Interviewer: The target is a K Homology domain-containing protein from Diptera, possibly just one domain of it, and the starting design is a 64-residue minibinder.

Target: MMCLTATKRYNLNLYKGSSPTVVHEKKKMLDITRDRPIKIAVRVQVPVRDHPKFNFVGKLLGPKGNSLKRLQEETMCKMAVLGKGSMRDRKKEEELRLSGDPRYAHLSEDLHVEISTYTAPAEAHARIAYALAEVRRFLVPCFLSLNDS

Starting design: DDEEELIEIALRIVIIIIYLFGDPDATISVEIYIDKDGNINVEIIYTEDGRTLPIEITIELPPQ

Computed backbone of the complex, before any changes:
């Protein structure tokens, strides 16, 4: 799909004690205080090429998927490990990818974690922020080797 | 108006993503577009290299 209906470009300067370039708009804050829910979904690519021997899928899921289940409960977000390499049985994965079944179309994409939540805007933002921080711990193996804290 | 609020939420999430995964010394451009379904999509692009950060954001409003 090559649909591009509107594009805005923002420059974020993070060099020094800089702030976001987004202007504060007080007159429209009333809409954000409403309880109308939104869905926020974030896709985070798993760095398999940077760490080819690391078992990201096994670490994220944990025994019987319990680590991912705990993350979902703690963050109040839905999480899924998708894409190429997300299934343990590589022959079955290839078979499903070639089947043309839309449920398995994601197997043609690079390995990623999908995180989503559906709630009021301020809470949705908070849930996603927390979930990203937690998932990052599983995607950056070199942090684990810095001091084994 | 609603579009502006959703874009503001998206930009707050971009700031978090850049803090968590990005290079804080780089200048980064954020490209935001609305797809055919009305969803807001965000891509993060390094301004010098044009590379896209491998994190995507989608924000949907529920059907009325």
């Amino acid at each position: 799909m090559m649909c591009l209906t509107a594009t805005k470009r923002y420059n974020l300067n993070l060099y020094k004690g800089s702030s976001p370039t987004v202007v504060h708009e007080k007159k429209k804050m009333l809409d954000i205080t409403r309880d109308r829910p939104i869905k926020i979904a974030v896709r985070v690519q798993v760095p398999v090429r940077d760490h080819p021997k690391f078992n990201f899928v096994g670490k994220l899921l944990g025994p019987k998927g319990n680590s991912l289940k705990r993350l979902q409960e703690e963050t109040m977000c839905k999480m899924a490990v998708l894409g190429k390499g997300s299934m343990r049985d590589r022959k079955k994965e290839e078979e499903l990818r070639l089947s043309g079944d839309p449920r398995y179309a994601h197997l043609s994409e690079d390995l990623h974690v999908e995180i989503s939540t559906y709630t009021a805007p301020a809470e949705a933002h908070a849930r996603i922020a927390y979930a990203l921080a937690e998932v990052r711990r599983f995607l950056v193996p070199c942090f684990l080797s810095l001091n084994d804290s | 108006d609603d579009e502006e609020e959703l874009i503001e939420i998206a930009l707050r999430i971009v700031i978090i993503i850049i803090y968590l995964f990005g290079d804080p010394d780089a200048t980064i451009s954020v490209e935001i577009y609305i797809d055919k379904d009305g969803n807001i999509n965000v891509e993060i692009i390094y301004t010098e290299d044009g590379r896209t950060l491998p994190i995507e954001i989608t924000i949907e409003l529920p059907p009325q």

How does it sit?

Designer: The binder's first helix lays I9, I13, I16, I17, L20 and F21 against target I40 and the helix running from P121 to R136. Its third strand pairs with the target strand from K39 to Q45, and its first strand follows the target's N-terminal loop. All structures and effects here come from comparing computed models, not from measurement.

Interviewer: What happens with I17M and P24I?

Designer: Predicted binding is reduced, so the starting design remains the parent. M17 keeps isoleucine's contact with target L132 and adds V42, but binder I55 loses target V44. Position 24 only grazes the target either way. The longer methionine may crowd the neighboring strands, though neither mutation is isolated.

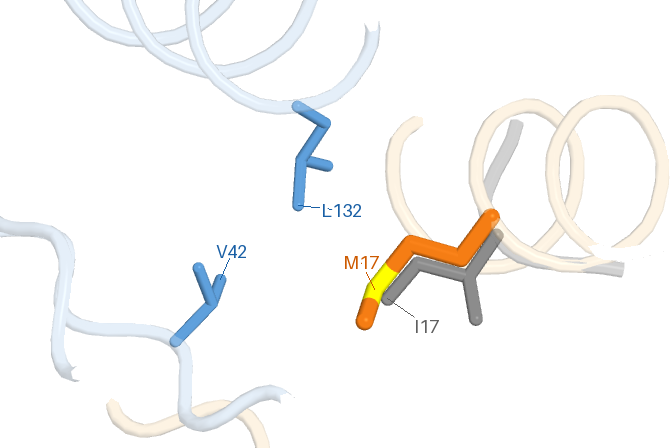
I17M beside target V42 and L132, with the old side chain gray, the new one orange and target residues blue. Dashes in these pictures mark polar contacts in a single prediction; the text counts only contacts that most of the models share.

Interviewer: And I7N with L20F?

Designer: That is computed to be strongly unfavorable. Binder I7 rests on target Y10, while polar N7 finds no steady partner. L20 packs against target L132, A133 and R136, with a backbone hydrogen bond to R136, whereas F20 reaches only A129. The pose shifts, perhaps because a rigid ring fits poorly where leucine sits.

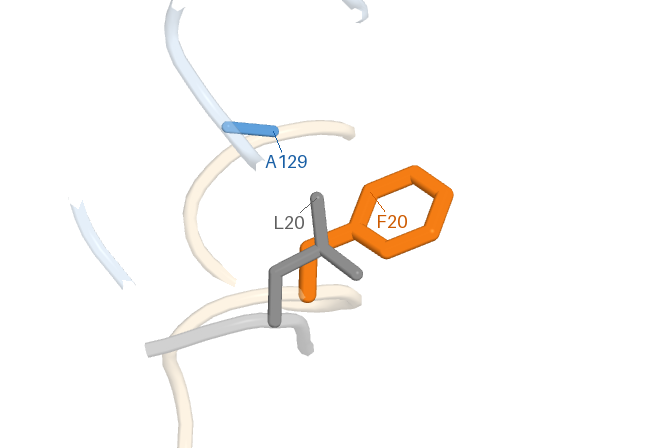
L20F near target A129, with the old binder laid onto the new pose.

Interviewer: What about I7R and T58I?

Designer: Predicted binding is sharply reduced. R7 also gives up target Y10, while I58 keeps threonine's backbone bond to target A41. As the pose moves, binder V30 loses its pairing with Y10. Both steps that make position 7 polar fare badly, suggesting that its hydrophobic contact matters here, but each includes another mutation.

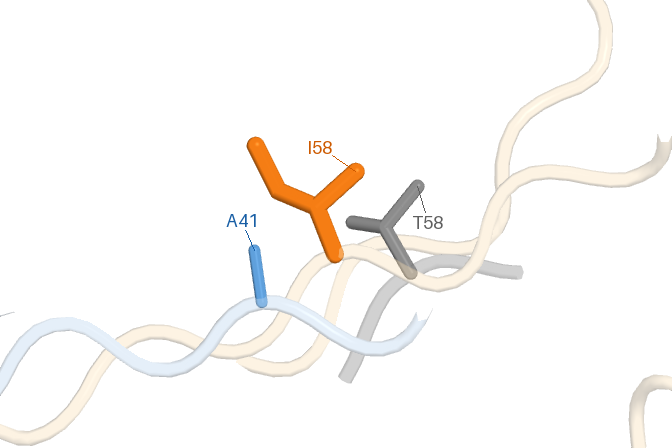
T58I beside target A41.

Interviewer: How do I17V, F21R and E31D fare together?

Designer: They are computed to be very unfavorable, and no reliable pose emerges. In the parent, I17 and F21 cover target L132, with F21 also on V44 and R136, while E31 hardly meets the target. Shortening one hydrophobic side chain and putting a positive charge near target R136 could plausibly undo that patch.

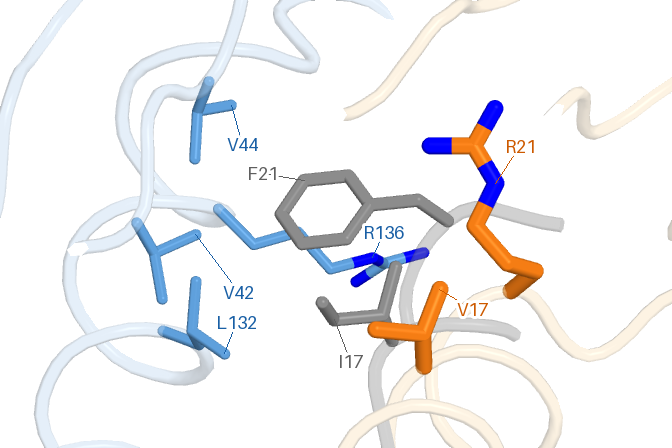
F21R and I17V laid onto the earlier pose, with target V42, V44, L132 and R136.

Interviewer: What do Y33W and K36D do?

Designer: Predicted binding is improved, and this becomes the parent. The old residues touch target L4 and C3, yet neither replacement has a steady contact, so local packing does not explain the gain. In the shifted pose, binder I13 reaches target I128, R51 forms a salt bridge with target D50, and P62 makes a backbone bond to target R36. The first strand loosens from target Y10.

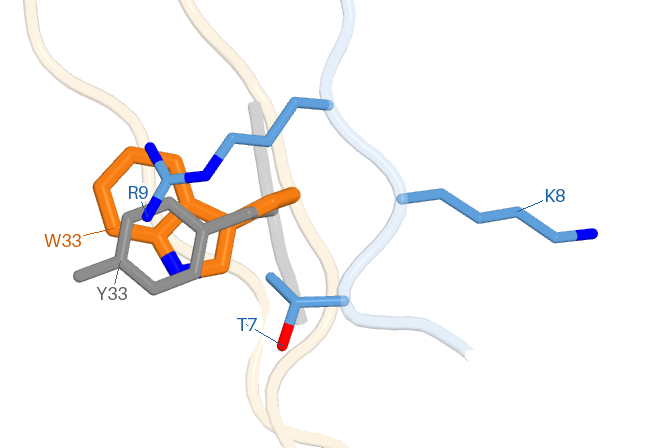
Y33W near target T7, K8 and R9, with the old binder laid onto the new pose.

Interviewer: On that parent, what about L20Q and T58I?

Designer: The pair is computed to be strongly unfavorable. Q20 retains target L132 and A133 and adds a hydrogen bond to the A133 backbone, but stops packing on R136. I58 keeps its backbone pairing, while the salt bridge to target D50 disappears. An amide may suit this largely nonpolar site poorly, although T58I, present in an earlier large drop, could also be responsible.

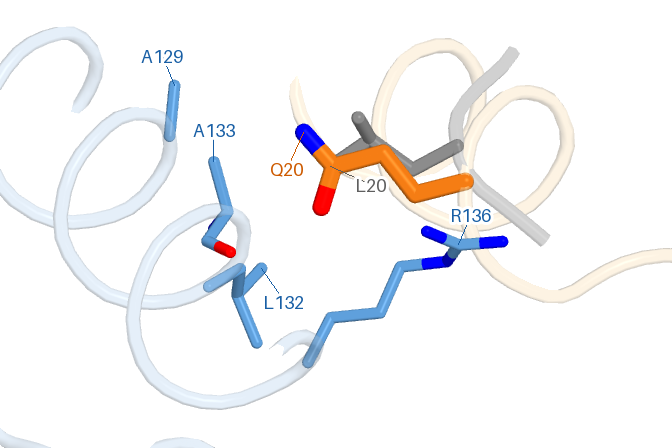
L20Q among target A129, L132, A133 and R136, with the old binder laid onto the new pose.

Interviewer: And E60R with P62M?

Designer: Predicted binding is essentially unchanged, so the parent stays. The third strand slides by two residues: position 60 pairs with target A41 instead of K39, and M62 takes over K39, giving up proline's bond to target R36. Backbone pairing survives in the new register, which may explain the even trade.

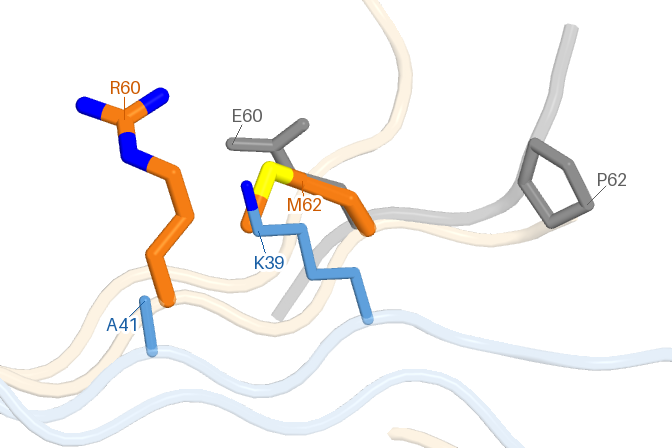
P62M and E60R beside target K39 and A41, with the old binder laid onto the new pose.

Interviewer: What comes of I9M and D37R?

Designer: They are computed to be unfavorable. M9 keeps target P121 and adds I38 and H125, while position 37 stays clear of the target. However, the pose shifts and binder L61 and P62 both let go of target R36. The wider reach apparently fails to compensate.

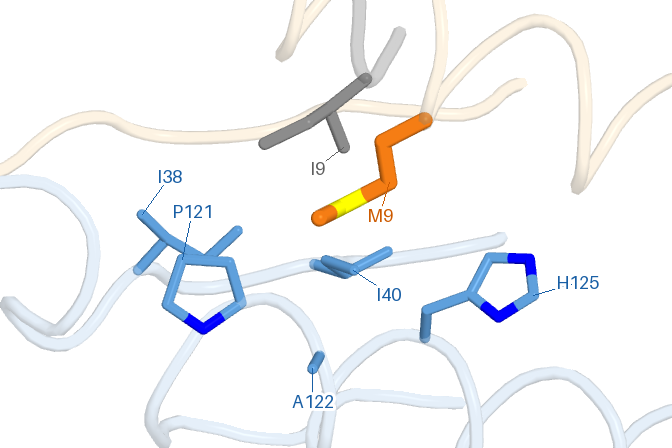
I9M among target I38, I40, P121, A122 and H125.

Interviewer: How about E5S and I59L?

Designer: Predicted binding is reduced. Position 5 only brushes the target before and after, and L59 sits on target I40 as isoleucine does. Binder I13 loses target I128. Leucine's lower preference for strands might contribute, but the contacts leave the cause open.

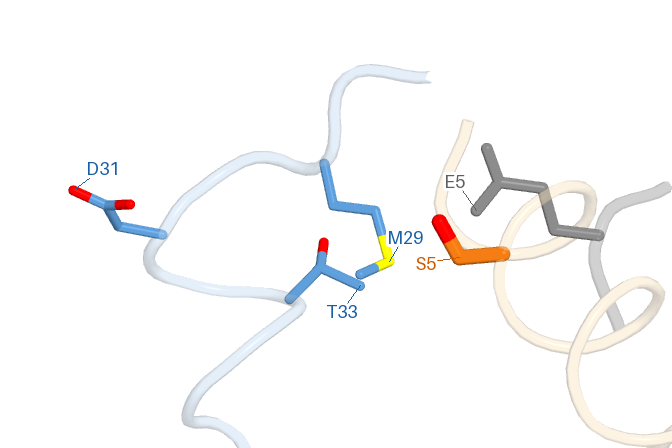
E5S near target M29, D31 and T33.

Interviewer: What about I13L and T58E?

Designer: This step is computed to be favorable, and both mutations carry forward. L13 keeps target I40 and I128 and adds H125, which binder I16 releases. E58 preserves the backbone bond to target A41, and binder I32 regains target Y10. Leucine's branching may fit better between the target's strand and helix, though the glutamate could share the credit.

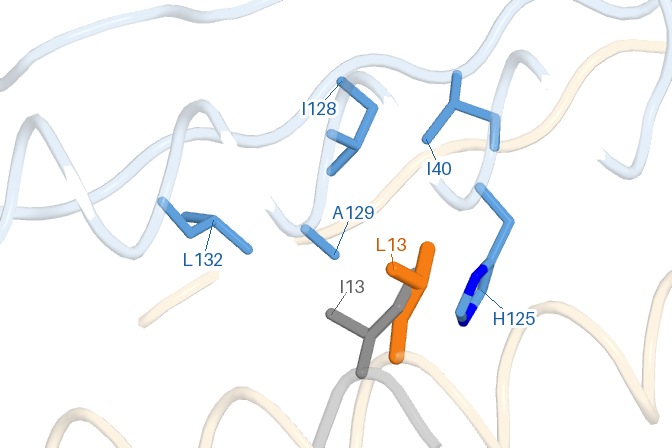
I13L among target I40, H125, I128, A129 and L132.

Interviewer: And P24E, S29N and I40L?

Designer: Predicted binding is reduced. None of the original residues has a steady target contact. E24 now skims target K16, N29 skims target R9, L12 and N13, and binder L40 stays away. Such faint contacts do not explain the loss.

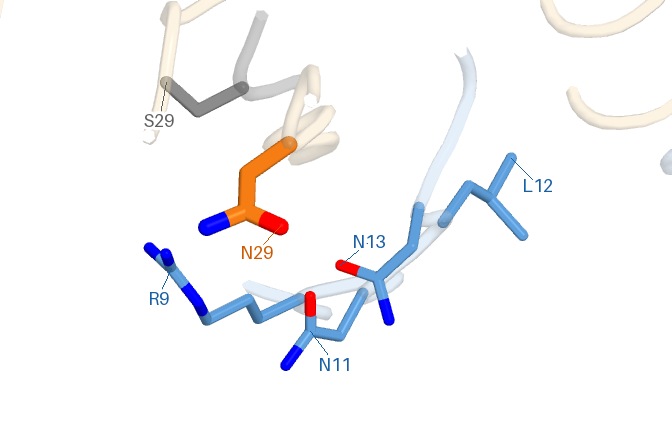
S29N near target R9, N11, L12 and N13.

Interviewer: What do A26S and E31D do?

Designer: They are computed to be about neutral and are not kept. S26 comes only marginally closer to the target than alanine, near K8. The shorter D31 loses glutamate's salt bridge with target R9, and binder I32 leaves target Y10, so those contacts seem dispensable.

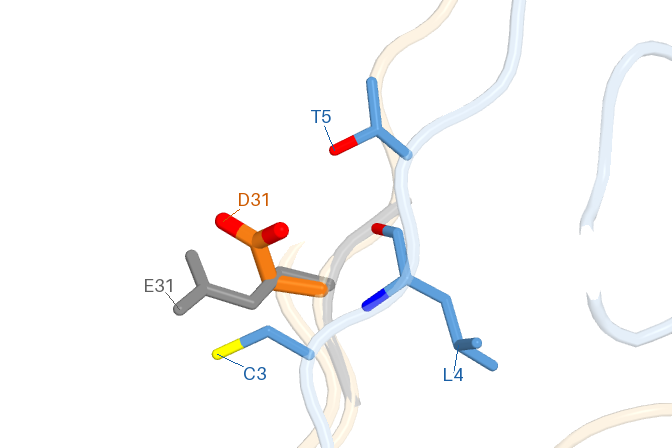
E31D near target C3, L4 and T5, with the old binder laid onto the new pose.

Interviewer: What if E31D comes with N39T and P54I?

Designer: Predicted binding is improved, giving a new parent. I54 keeps proline's packing and pairing with target Q45 and adds another backbone hydrogen bond. Unlike proline, isoleucine has a backbone NH to donate, which suits a strand edge. D31 trades target R9 for a hydrogen bond to N13, binder I32 pairs with that same N13, and W33 settles on target Y15. Position 39 remains out of contact. No mutation is isolated, though E31D brings no gain in its other combinations.

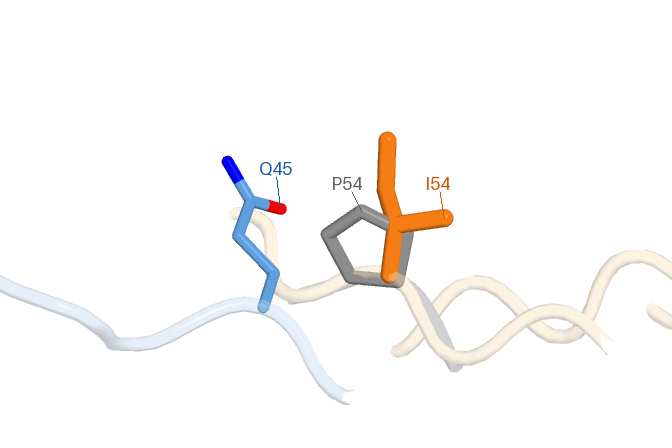
P54I beside target Q45, with the old binder laid onto the new pose.

Interviewer: How do T27K and S29N fare?

Designer: Predicted binding is about the same, and the parent stands. Position 27 moves from target R9 to Y15, and N29 hydrogen-bonds to target N11 and N13, where serine has only glancing contacts. Binder D31 and I32 lose N13 in return, so the loop seems to swap partners without benefit.

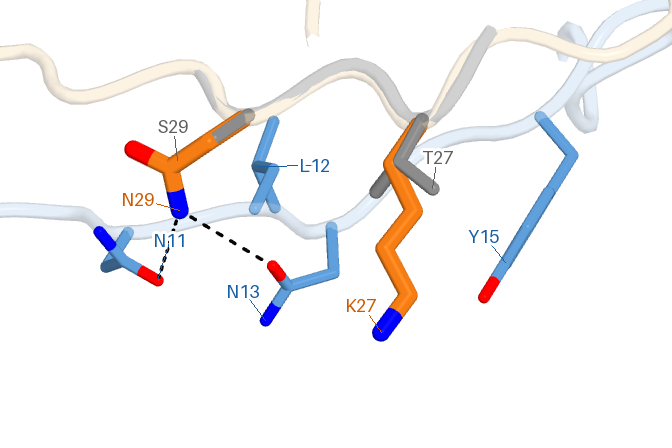
S29N and T27K near target N11, L12, N13 and Y15, with the old binder laid onto the new pose.

Interviewer: And I15N, D25G and A26S?

Designer: These are computed to be roughly neutral, so they are left behind. Position 15 has no steady contact either way, G25 drops aspartate's contact with target A6, and position 26 stays peripheral. This binder loop probably contributes little directly.

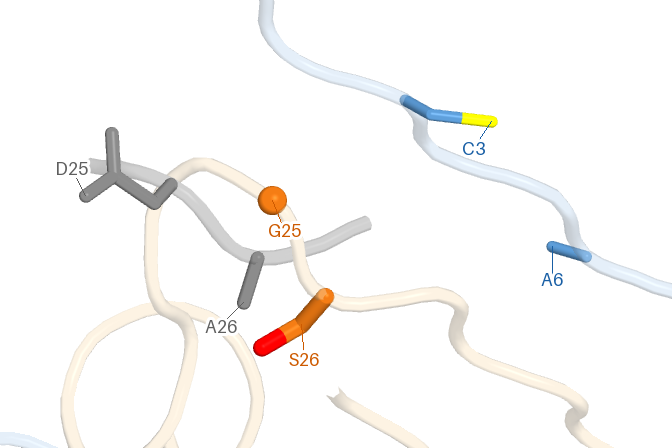
A26S and D25G near target C3 and A6.

Interviewer: What happens with L13F and I32R?

Designer: Predicted binding is greatly reduced. F13 touches the same target residues as leucine, I40, H125 and I128, but R32 loses the backbone pairing with target N13. Binder D31 and W33 also detach from the loop. The ring may be too bulky, or arginine may disturb the first strand; this step cannot separate them.

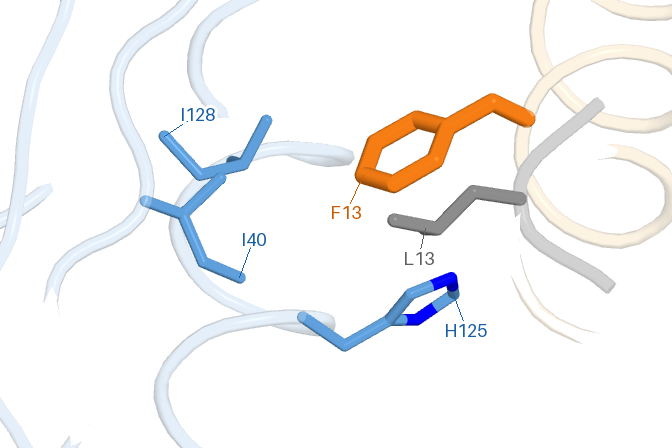
L13F against target I40, H125 and I128, with the old binder laid onto the new pose.

Interviewer: What about I9E, R12V and D25E?

Designer: Together they are computed to be strongly unfavorable. E9 exchanges packing on target P121 and H125 for a backbone bond to H125, V12 scarcely reaches the H125 that arginine lies against, and E25 leaves target A6. Binder L6 also loses target I38. A charge and a shorter side chain likely leave this patch poorly covered.

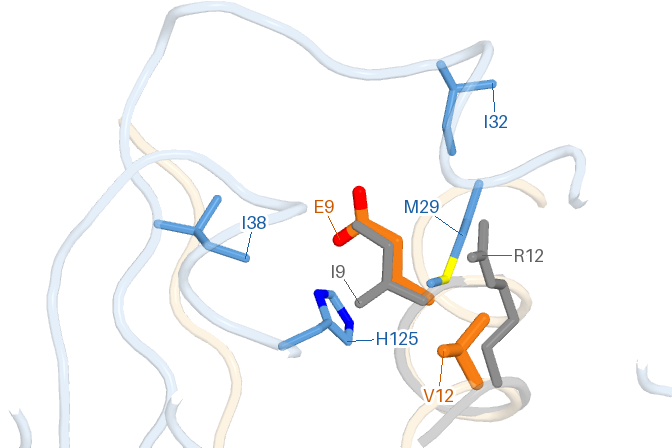
I9E and R12V near target M29, I32, I38 and H125, with the old binder laid onto the new pose.

Interviewer: Which design comes out best overall?

Designer: The one carrying I13L, E31D, Y33W, K36D, N39T, P54I and T58E. Its predicted binding is greatly improved over the start, and its modelled interface is confident.

Final design: DDEEELIEIALRLVIIIIYLFGDPDATISVDIWIDDDGTINVEIIYTEDGRTLIIEIEIELPPQ

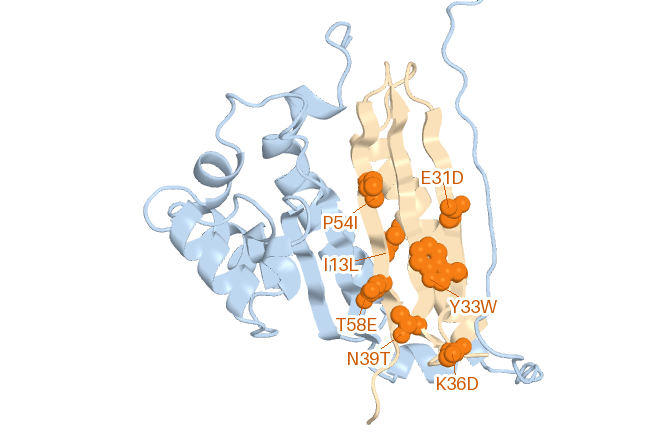
The final complex, with the target pale blue, the binder pale orange and side chains that differ from the start as orange spheres.

Interviewer: So what does this target want from a binder?

Designer: The predictions favor a hydrophobic helix face beside a paired strand. On the helix, that means medium-sized aliphatic side chains: binder I9 on target P121 and H125, L13 on I40, H125 and I128, I17 on L132, and L20 on L132, A133 and R136. Aromatic F21 also covers target R136.

Binder positions 54 to 60 need intact backbone pairing with target Q45 to K39, with I55, I57 and I59 on target V44, V42 and I40, and apparently a backbone NH at 54. The target's N-terminal loop accepts several arrangements; the best design holds N13 and Y15 through binder D31 to I34.

Because the mutations come in groups, the cautions are inferences. The predictions argue against polar or charged replacements at binder 7, 9, 20, 21 and 32, rings at 13 and 20, methionine at 9 and 17, and isoleucine at 58. They also give no reason to pursue an extra contact at the cost of established packing.